Biochemist: The target is a cupin domain-containing protein from Alphaproteobacteria: MVLSEDQPFEDSPDGLIKHLVHEKLNTREMCVDAYMQFLEPGKSTGKHRHMWEEVIFVLEGSGYDLHWDVKFDCMESYNWEWEEEPKRNEWKRGDFIYVPPFSIHQHFNSGDSEARLIVISNRIIKKMGFNWLDQVENAPGK

The starting minibinder is: GYYLYDIAELLLVAIVIDYPNKEDLDEIEDKMINFLKKIYGEDDEEIEEIVKDAFDVIRKNRPDYYFYFFN

Predicted starting complex, target first:
């Protein structure tokens, strides 16, 4: 893991990030990838879904998440559907957030200062080919 | 490394940098244990051991932990 101050900012479809743990970084080998997500007051990430789960730690700030979890119906057609109404989860500095596989999700900064979220995922499962991602909406403000 | 160990170690590095207060560390340790148990195993003693071991290292060896991750 490298210090975030030593990493370049990257503009992504989901917003402003910095990679902390990545295969291309000269750090010790790890089974995870990690990046820091930055959110200005009143801003949000994009809205997206992907095959892998995420564990998130709120390093700074306060806000909330919206999650549209997968609704699986095997009675009629083995259909994958997403819930129409999102679940809302409040978060603040020191909180942990779980994003289940395939859940459509979006993080919102409702606080007065910059929010910083450390987003962690399984590198091994993505290298096995479970790496599909759908960016439903890009982050606002660019 | 193992996935749960890597999660714990990465989060602890971030916590040490930004949370210097020992009382905050105890609260975050409890939150992390409960969070991971809920997701990966409600009665999994391994999760509790992993997190407690990582936090013990932090409480005893903060300077060494920084050197380990950044060098």
């Amino acid at each position: 893991m490298v210090l975030s101050e030593d990493q370049p900012f990257e503009d992504s479809p989901d917003g402003l990030i910095k990679h902390l743990v990545h295969e291309k970084l000269n750090t010790r080998e790890m089974c995870v990838d990690a990046y820091m997500q930055f959110l200005e007051p009143g801003k949000s990430t994009g809205k997206h879904r992907h095959m892998w789960e995420e564990v998130i730690f709120v390093l700074e700030g306060s806000g909330y998440d919206l999650h549209w979890d997968v609704k699986f119906d095997c009675m009629e057609s083995y259909n994958w559907e997403w819930e129409e109404e999102p679940k809302r989860n409040e978060w603040k500095r020191g909180d942990f957030i779980y994003v289940p596989p395939f859940s459509i999700h979006q993080h919102f900064n409702s606080g007065d200062s910059e929010a910083r979220l450390i987003v962690i995922s399984n590198r091994i499962i993505k290298k096995m080919g479970f790496n599909w991602l759908d960016q439903v909406e890009n982050a606002p403000g660019k | 490394g193992y996935y749960l160990y890597d999660i714990a170690e990465l989060l602890l590095v971030a916590i040490v940098i930004d949370y210097p207060n020992k009382e905050d560390l105890d609260e975050i340790e409890d939150k992390m244990i409960n969070f991971l148990k809920k997701i990966y195993g409600e009665d999994d003693e391994e999760i509790e051991e992993i997190v407690k071991d990582a936090f013990d290292v932090i409480r005893k060896n903060r300077p060494d932990y920084y050197f380990y991750f950044f060098n």

Structural biologist: The structures and outcomes here are computed, so they are plausible predictions that no measurement has verified.

Biochemist: The first candidate is D18M. This aspartate, late in the binder's first helix, lies against target L59. What happens?

Structural biologist: Predicted affinity increases, and this becomes the template. M18 keeps L59, adds target F57, R93 and G94, and makes a backbone hydrogen bond to R93, which binder Y19 largely releases. A flexible, nonpolar side chain probably suits the greasy F57 and L59 better than a carboxylate does.

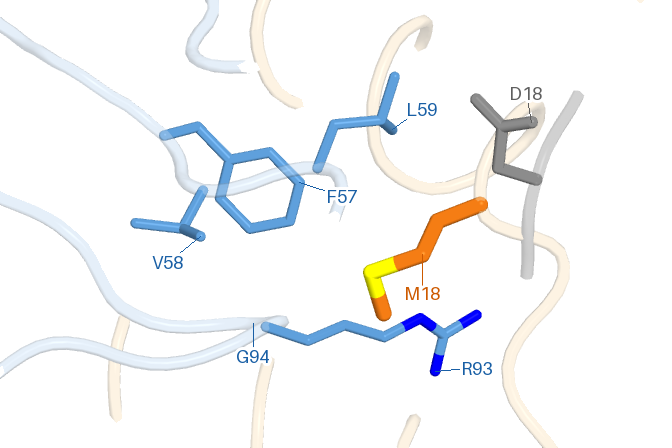
D18M near target F57, L59, R93 and G94, with the old side chain gray, the new one orange and target residues blue. In every panel, a dashed line is a polar contact in that particular model; only those that persist from model to model count as bonds in the text.

Biochemist: Next is L10Q+L11K+F70Y. In the first helix, L10 touches target M1, V21, M30, V32 and I120, and L11 touches V55, F57, F96 and I120. F70, in the binder's tail, rests on target M1, V2 and L3.

Structural biologist: The set is predicted to be very damaging, and no reliable bound structure emerges. Burying an amide and a charge against such a nonpolar surface is probably costly, though no swap is isolated.

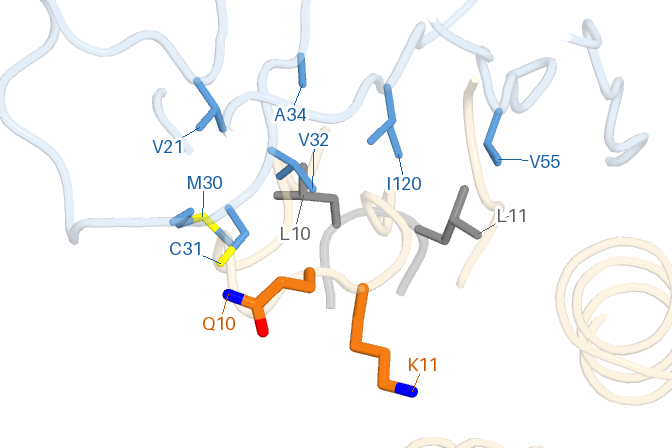
L10Q and L11K overlaid on the template's pose, near target V21, V32, V55 and I120.

Biochemist: What about E9Y+M32F+I39L? E9 forms a salt bridge with target R28, while in the second helix M32 contacts target F96 and I39 contacts Y98.

Structural biologist: Predicted affinity decreases sharply, and the binder's placement becomes uncertain. Tyrosine cannot keep the salt bridge, and the reshaped nonpolar side chains may also fit poorly.

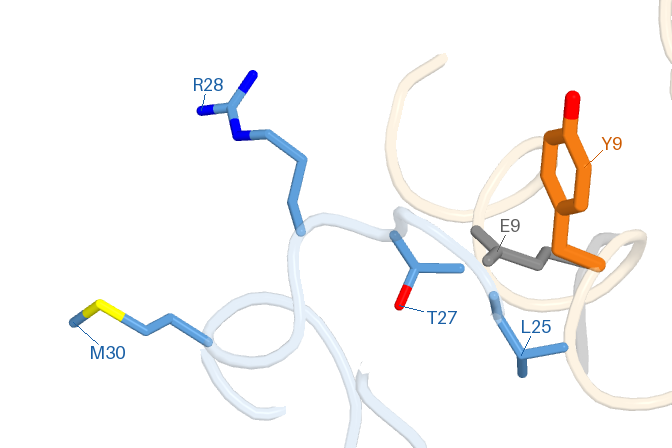
E9Y beside target L25, T27, R28 and M30.

Biochemist: And D6E+I15Q+Y19F? D6 sits against target M30 and V32 and hydrogen-bonds to the backbone of C31. I15 meets target F57, and Y19, in the loop after the first helix, grazes R93.

Structural biologist: This candidate is predicted to bind far more weakly, with no dependable pose. A longer acid might overshoot the target backbone, and glutamine is a polar substitute for isoleucine beside an aromatic ring.

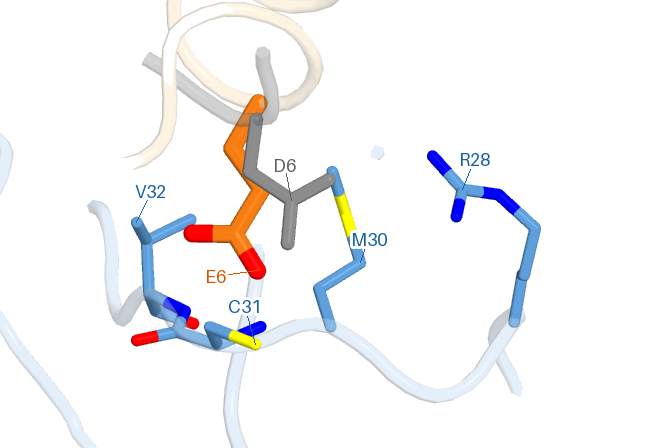
D6E overlaid on the template's pose, near target R28, M30, C31 and V32.

Biochemist: Then V13I+Y19W+F35I. V13 touches target M1, Y19 skims R93, and F35, in the second helix, spreads over target V55, F96, I97 and Y98.

Structural biologist: Together they are predicted to be very harmful, and the model cannot settle on a complex. Isoleucine may cover that patch less well than a broad ring, but the other swaps could contribute.

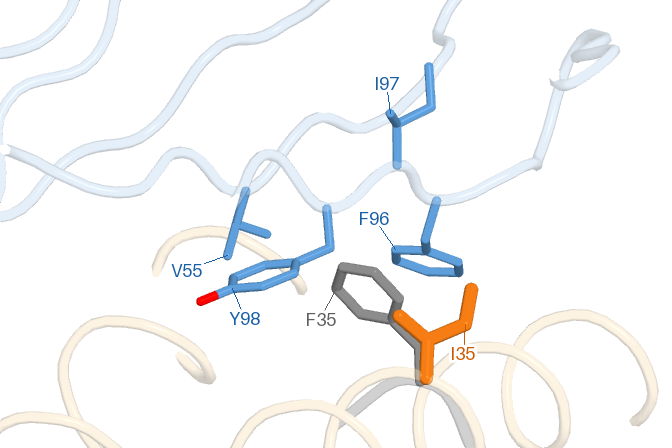
F35I overlaid on the template's pose, near target V55, F96, I97 and Y98.

Biochemist: How does F70N fare alone? The phenylalanine lies on the target's first three residues.

Structural biologist: Predicted affinity falls steeply. N70 only brushes target D6, while binder L10 loses target V32, L11 loses V55, and Y3 loses its hydrogen bond to E53. In this template, removing the ring seems to disturb the seating of the first helix.

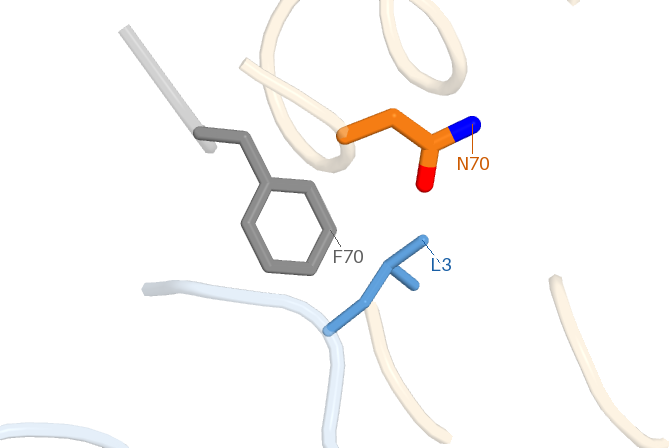
F70N near target L3, with the old binder overlaid on the new pose.

Biochemist: Now D6Q, at the binder aspartate that hydrogen-bonds to the backbone of target C31.

Structural biologist: It is predicted to be highly damaging. Q6 touches target E29 and V32 but gives up M30 and the hydrogen bond, and binder A14 and M18 leave target F57. Aspartate's short reach may matter, which also fits the glutamate candidate.

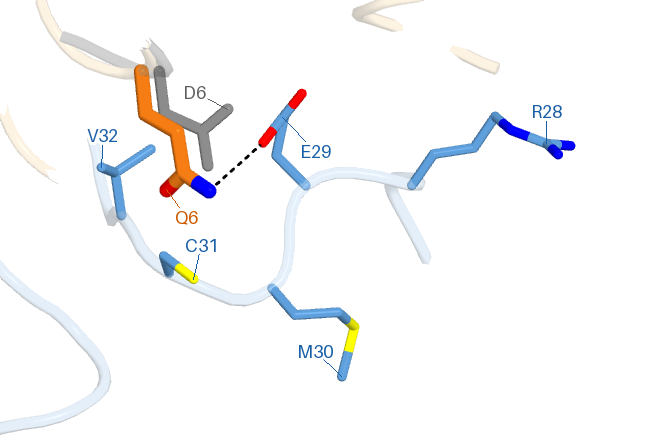
D6Q among target R28, E29, M30, C31 and V32.

Biochemist: E9D shortens the binder's partner for target R28. What does that do?

Structural biologist: The candidate is predicted to bind much more weakly. The salt bridge survives, but D9 sits close to the like charge of target E29. That repulsion, perhaps with aspartate's poorer helix-forming tendency, could account for the drop.

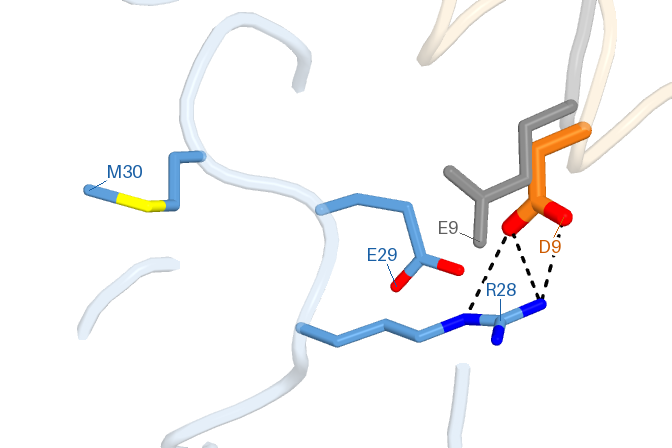
E9D beside target R28, E29 and M30.

Biochemist: Consider V13E+A14L+F70I. V13 contacts target M1, A14 faces F57, and F70 covers the target's N-terminus.

Structural biologist: A large decrease in affinity is predicted. E13 scarcely reaches target M1, L14 meets I118 instead of F57, and I70 moves to L59. Binder L10 also loses target V21 and V32, so the added bulk at 14 may be displacing the helix, though it is not tested alone.

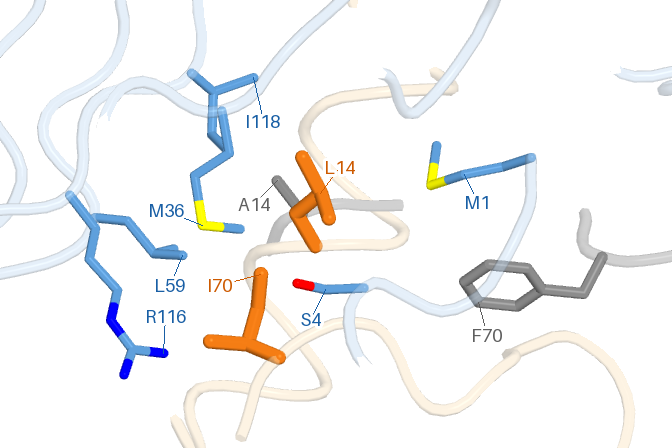
F70I and A14L near target M1, L59 and I118, with the old binder overlaid on the new pose.

Biochemist: What about V13F alone, where the valine rests on target M1?

Structural biologist: That is predicted to be very harmful. F13 still touches target M1, but binder L10 loses V32 and L11 loses V55. The ring may be too large to let the helix lie as before.

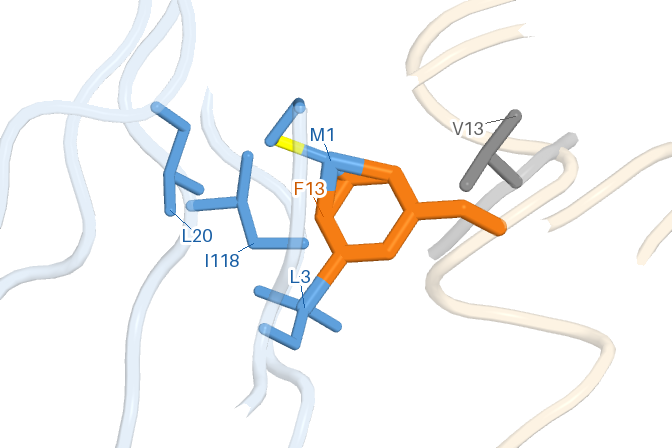
V13F near target M1, L3, L20 and I118.

Biochemist: Next, L10I+Y19F+F70L. L10 nestles among target M1, V21, M30, V32 and I120, Y19 grazes R93, and F70 contacts M1 through L3.

Structural biologist: Much weaker binding is predicted. I10 no longer reaches target V21 or V32, and L70 just skims R116, although F19 lies against F57 and R93. Branching close to the backbone may suit position 10 poorly, but the swaps cannot be separated.

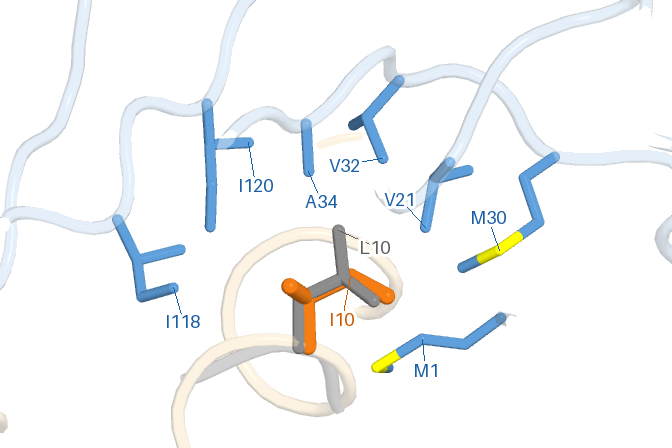
L10I among target M1, V21, M30, V32 and I120.

Biochemist: And I7M+M32N+F70Y? I7, in the first helix, touches target V55, M32 touches F96, and F70 the N-terminus.

Structural biologist: Predicted affinity drops greatly, leaving no trustworthy pose to inspect. Asparagine is short, polar and unfavorable in helices, so it might be a poor neighbor for target F96.

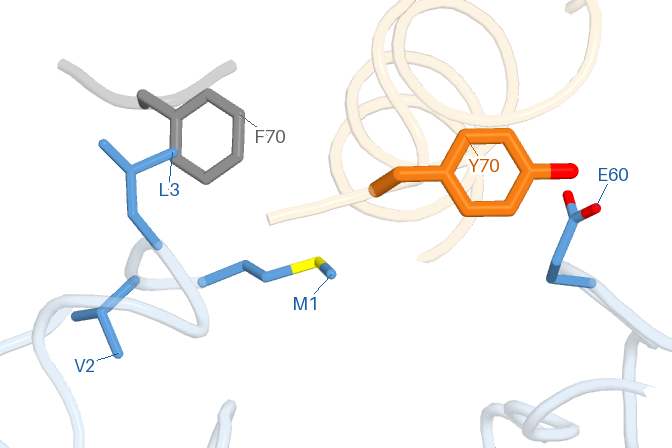
F70Y overlaid on the template's pose, near target M1, V2, L3 and E60.

Biochemist: Then E9S+I15F+F70M, changing the binder's contacts with target R28, F57 and the N-terminus, respectively.

Structural biologist: The combination is predicted to be severely damaging, and its docking is unresolved. Serine gives up the charge pairing, and a ring at 15 could crowd target F57, but both explanations are tentative.

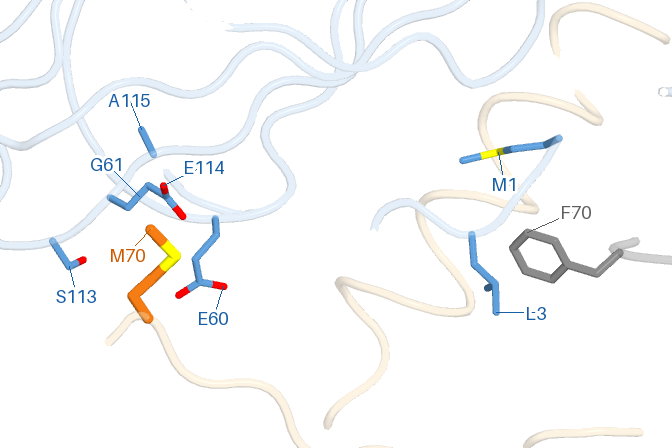
F70M overlaid on the template's pose, near target M1, L3, E60 and E114.

Biochemist: What of Y3S+E9Y+I39F? Y3, early in the first helix, lies against target V32 and N122 and hydrogen-bonds to E53. E9 pairs with target R28, and I39 meets Y98.

Structural biologist: This one is predicted to bind far more weakly, without a convincing bound arrangement. Serine offers a hydroxyl but lacks tyrosine's reach and packing surface, and the acid at 9 is gone too.

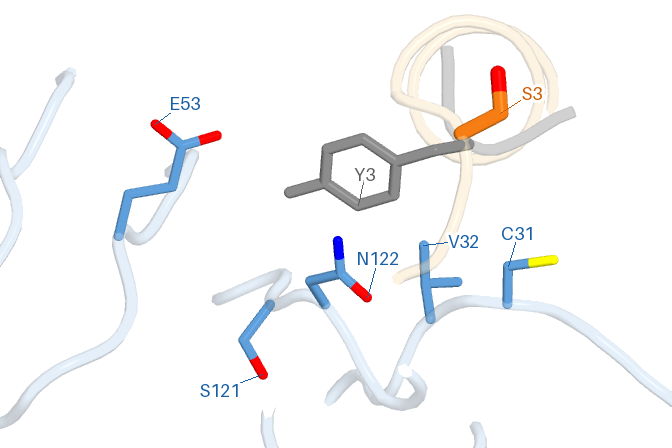
Y3S overlaid on the template's pose, near target V32, E53 and N122.

Biochemist: Now K31R. This second-helix lysine forms a salt bridge with target D95 and leans on F96.

Structural biologist: It is predicted to be very harmful, despite keeping the charge. R31 stays on target F96 but trades the salt bridge for a hydrogen bond to the backbone of G94, and binder M18 loses its bond to R93. Lysine's geometry seems to suit D95 better.

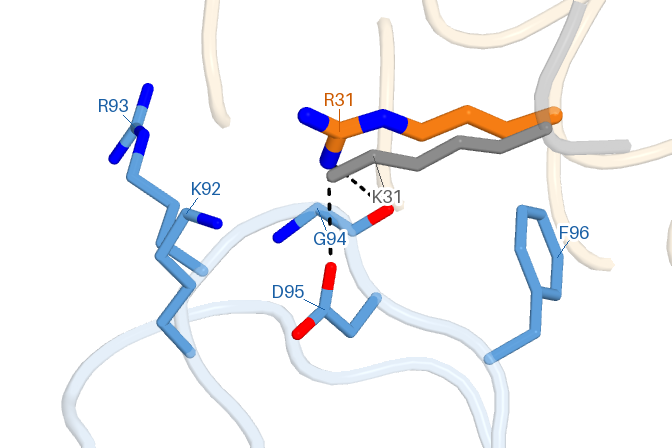
K31R beside target G94, D95 and F96.

Biochemist: How about L11V+M18F+I39F? L11 contacts target V55, F57, F96 and I120, M18 spans F57, L59, R93 and G94, and I39 touches Y98.

Structural biologist: Predicted affinity decreases greatly, and the binder shifts. V11 keeps only target F57 and F96, F18 lies on M36 and L59, and F39 stays on Y98. Binder D6 and E9 lose their polar bonds. A smaller central side chain combined with larger outer ones may unseat the helices.

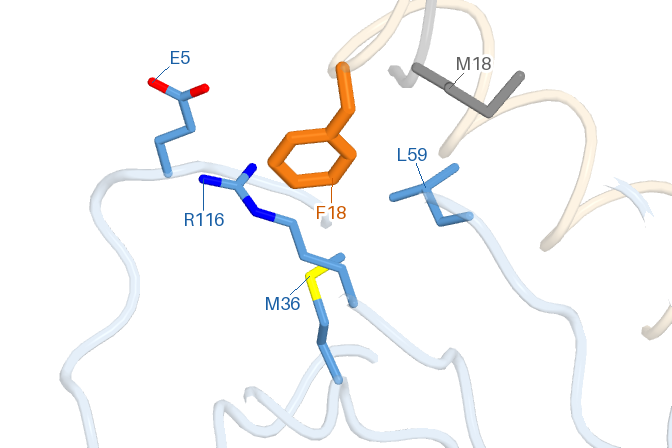
M18F near target M36, L59 and R116, with the old binder overlaid on the new pose.

Biochemist: And L11F alone, in that same cluster of target V55, F57, F96 and I120?

Structural biologist: It is predicted to bind much more weakly. F11 keeps those neighbors and adds target I56, but binder V13 and F70 lose target M1. The ring may prop the helix away, so extra local contact need not mean a better fit.

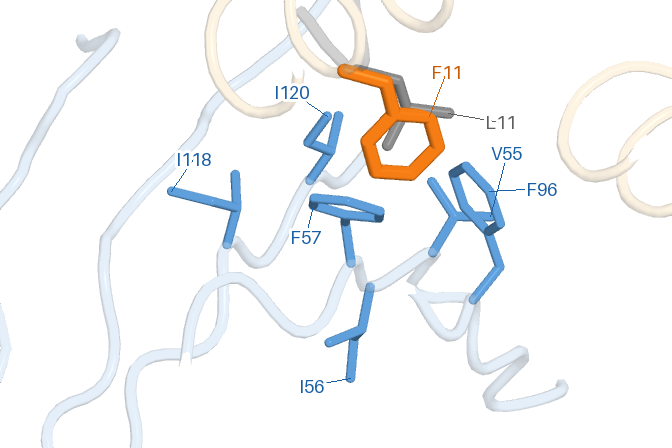
L11F among target V55, I56, F57, F96 and I120.

Biochemist: Next is D24E+I39V+F70N. D24, in the second helix, has no lasting target contact, I39 touches target Y98, and F70 lies on the N-terminus.

Structural biologist: The set is predicted to be advantageous and becomes the template. E24 forms a salt bridge with target R93, plausibly through its longer reach. V39 keeps target Y98, binder Y40 gains V55, and N70 has no stable partner. No swap can take sole credit. Since F70N alone is predicted to be very damaging, its effect apparently depends on context, in a way the contacts do not explain.

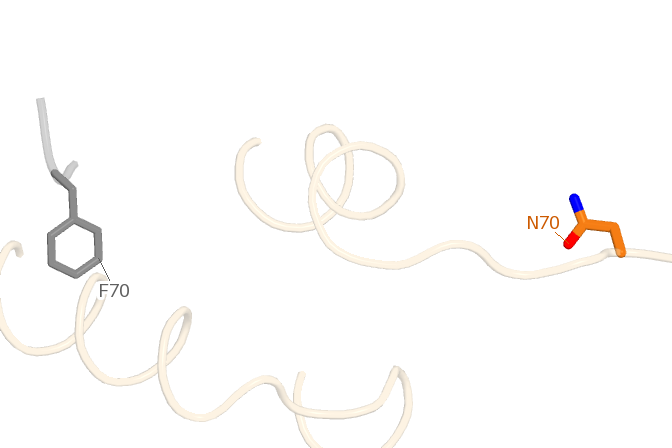
F70N with the old binder overlaid on the new pose and no target residue near enough to draw.

Biochemist: What about I7L, where the isoleucine touches target V55?

Structural biologist: It is predicted to be tolerated, with about the same affinity, so the template stays. L7 keeps target V55 and adds I120, while binder L10 loses M30 and V32, and Y3 its hydrogen bond to E53. The gain and losses may roughly cancel.

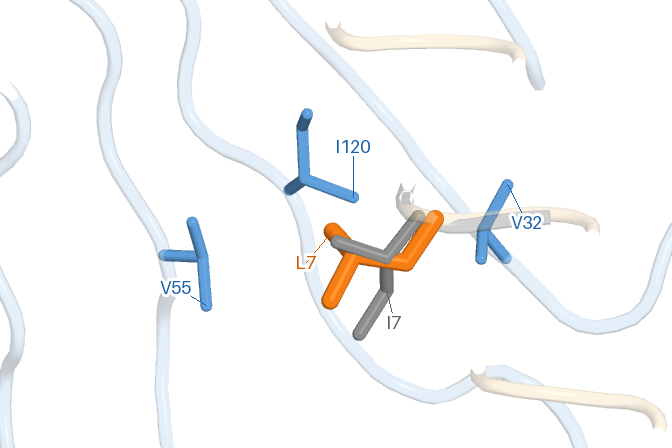
I7L near target V32, V55 and I120.

Biochemist: Which design is best overall?

Structural biologist: The one carrying D18M+D24E+I39V+F70N, which has a confidently modelled interface and is predicted to bind far more tightly than the start: GYYLYDIAELLLVAIVIMYPNKEELDEIEDKMINFLKKVYGEDDEEIEEIVKDAFDVIRKNRPDYYFYFNN

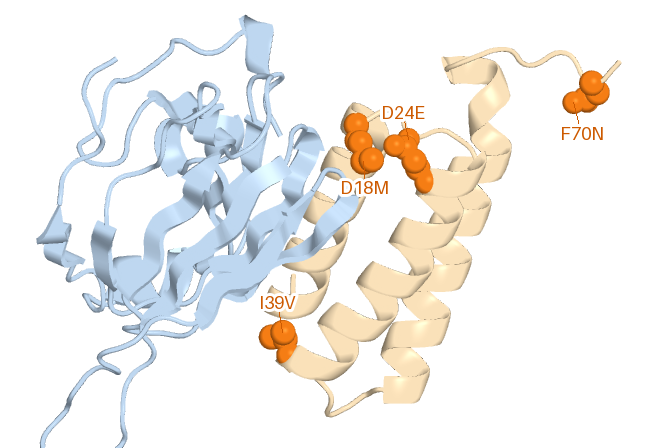
The final complex, with the target pale blue, the binder pale orange and side chains that differ from the start as orange spheres.

Biochemist: So what does this target want from a binder?

Structural biologist: The predictions favor two helices laying closely fitted nonpolar side chains across its strands. On the binder's first helix, that means leucines at 10 and 11 for the surface around target V32, V55 and I120, isoleucine or leucine at 7, small residues at 13 and 14, isoleucine at 15, and methionine at 18 beside target F57 and L59. On the second, binder M32, F35 and V39 cover target F96 and Y98.

Around that core, they favor polar groups with the appropriate reach: binder D6 for the backbone of target C31, K31 for target D95, Y3 and Y40 for target E53, and probably E24 for target R93. Glutamate is also preferred at 9, although its bridge to target R28 is not evident in the final model. They disfavor rings at 11 or 13, an aspartate near target E29 and, less certainly, polar side chains in the core. Even conservative swaps can be costly in these predictions, and a change at 70 has to be judged together with the swaps that accompany it.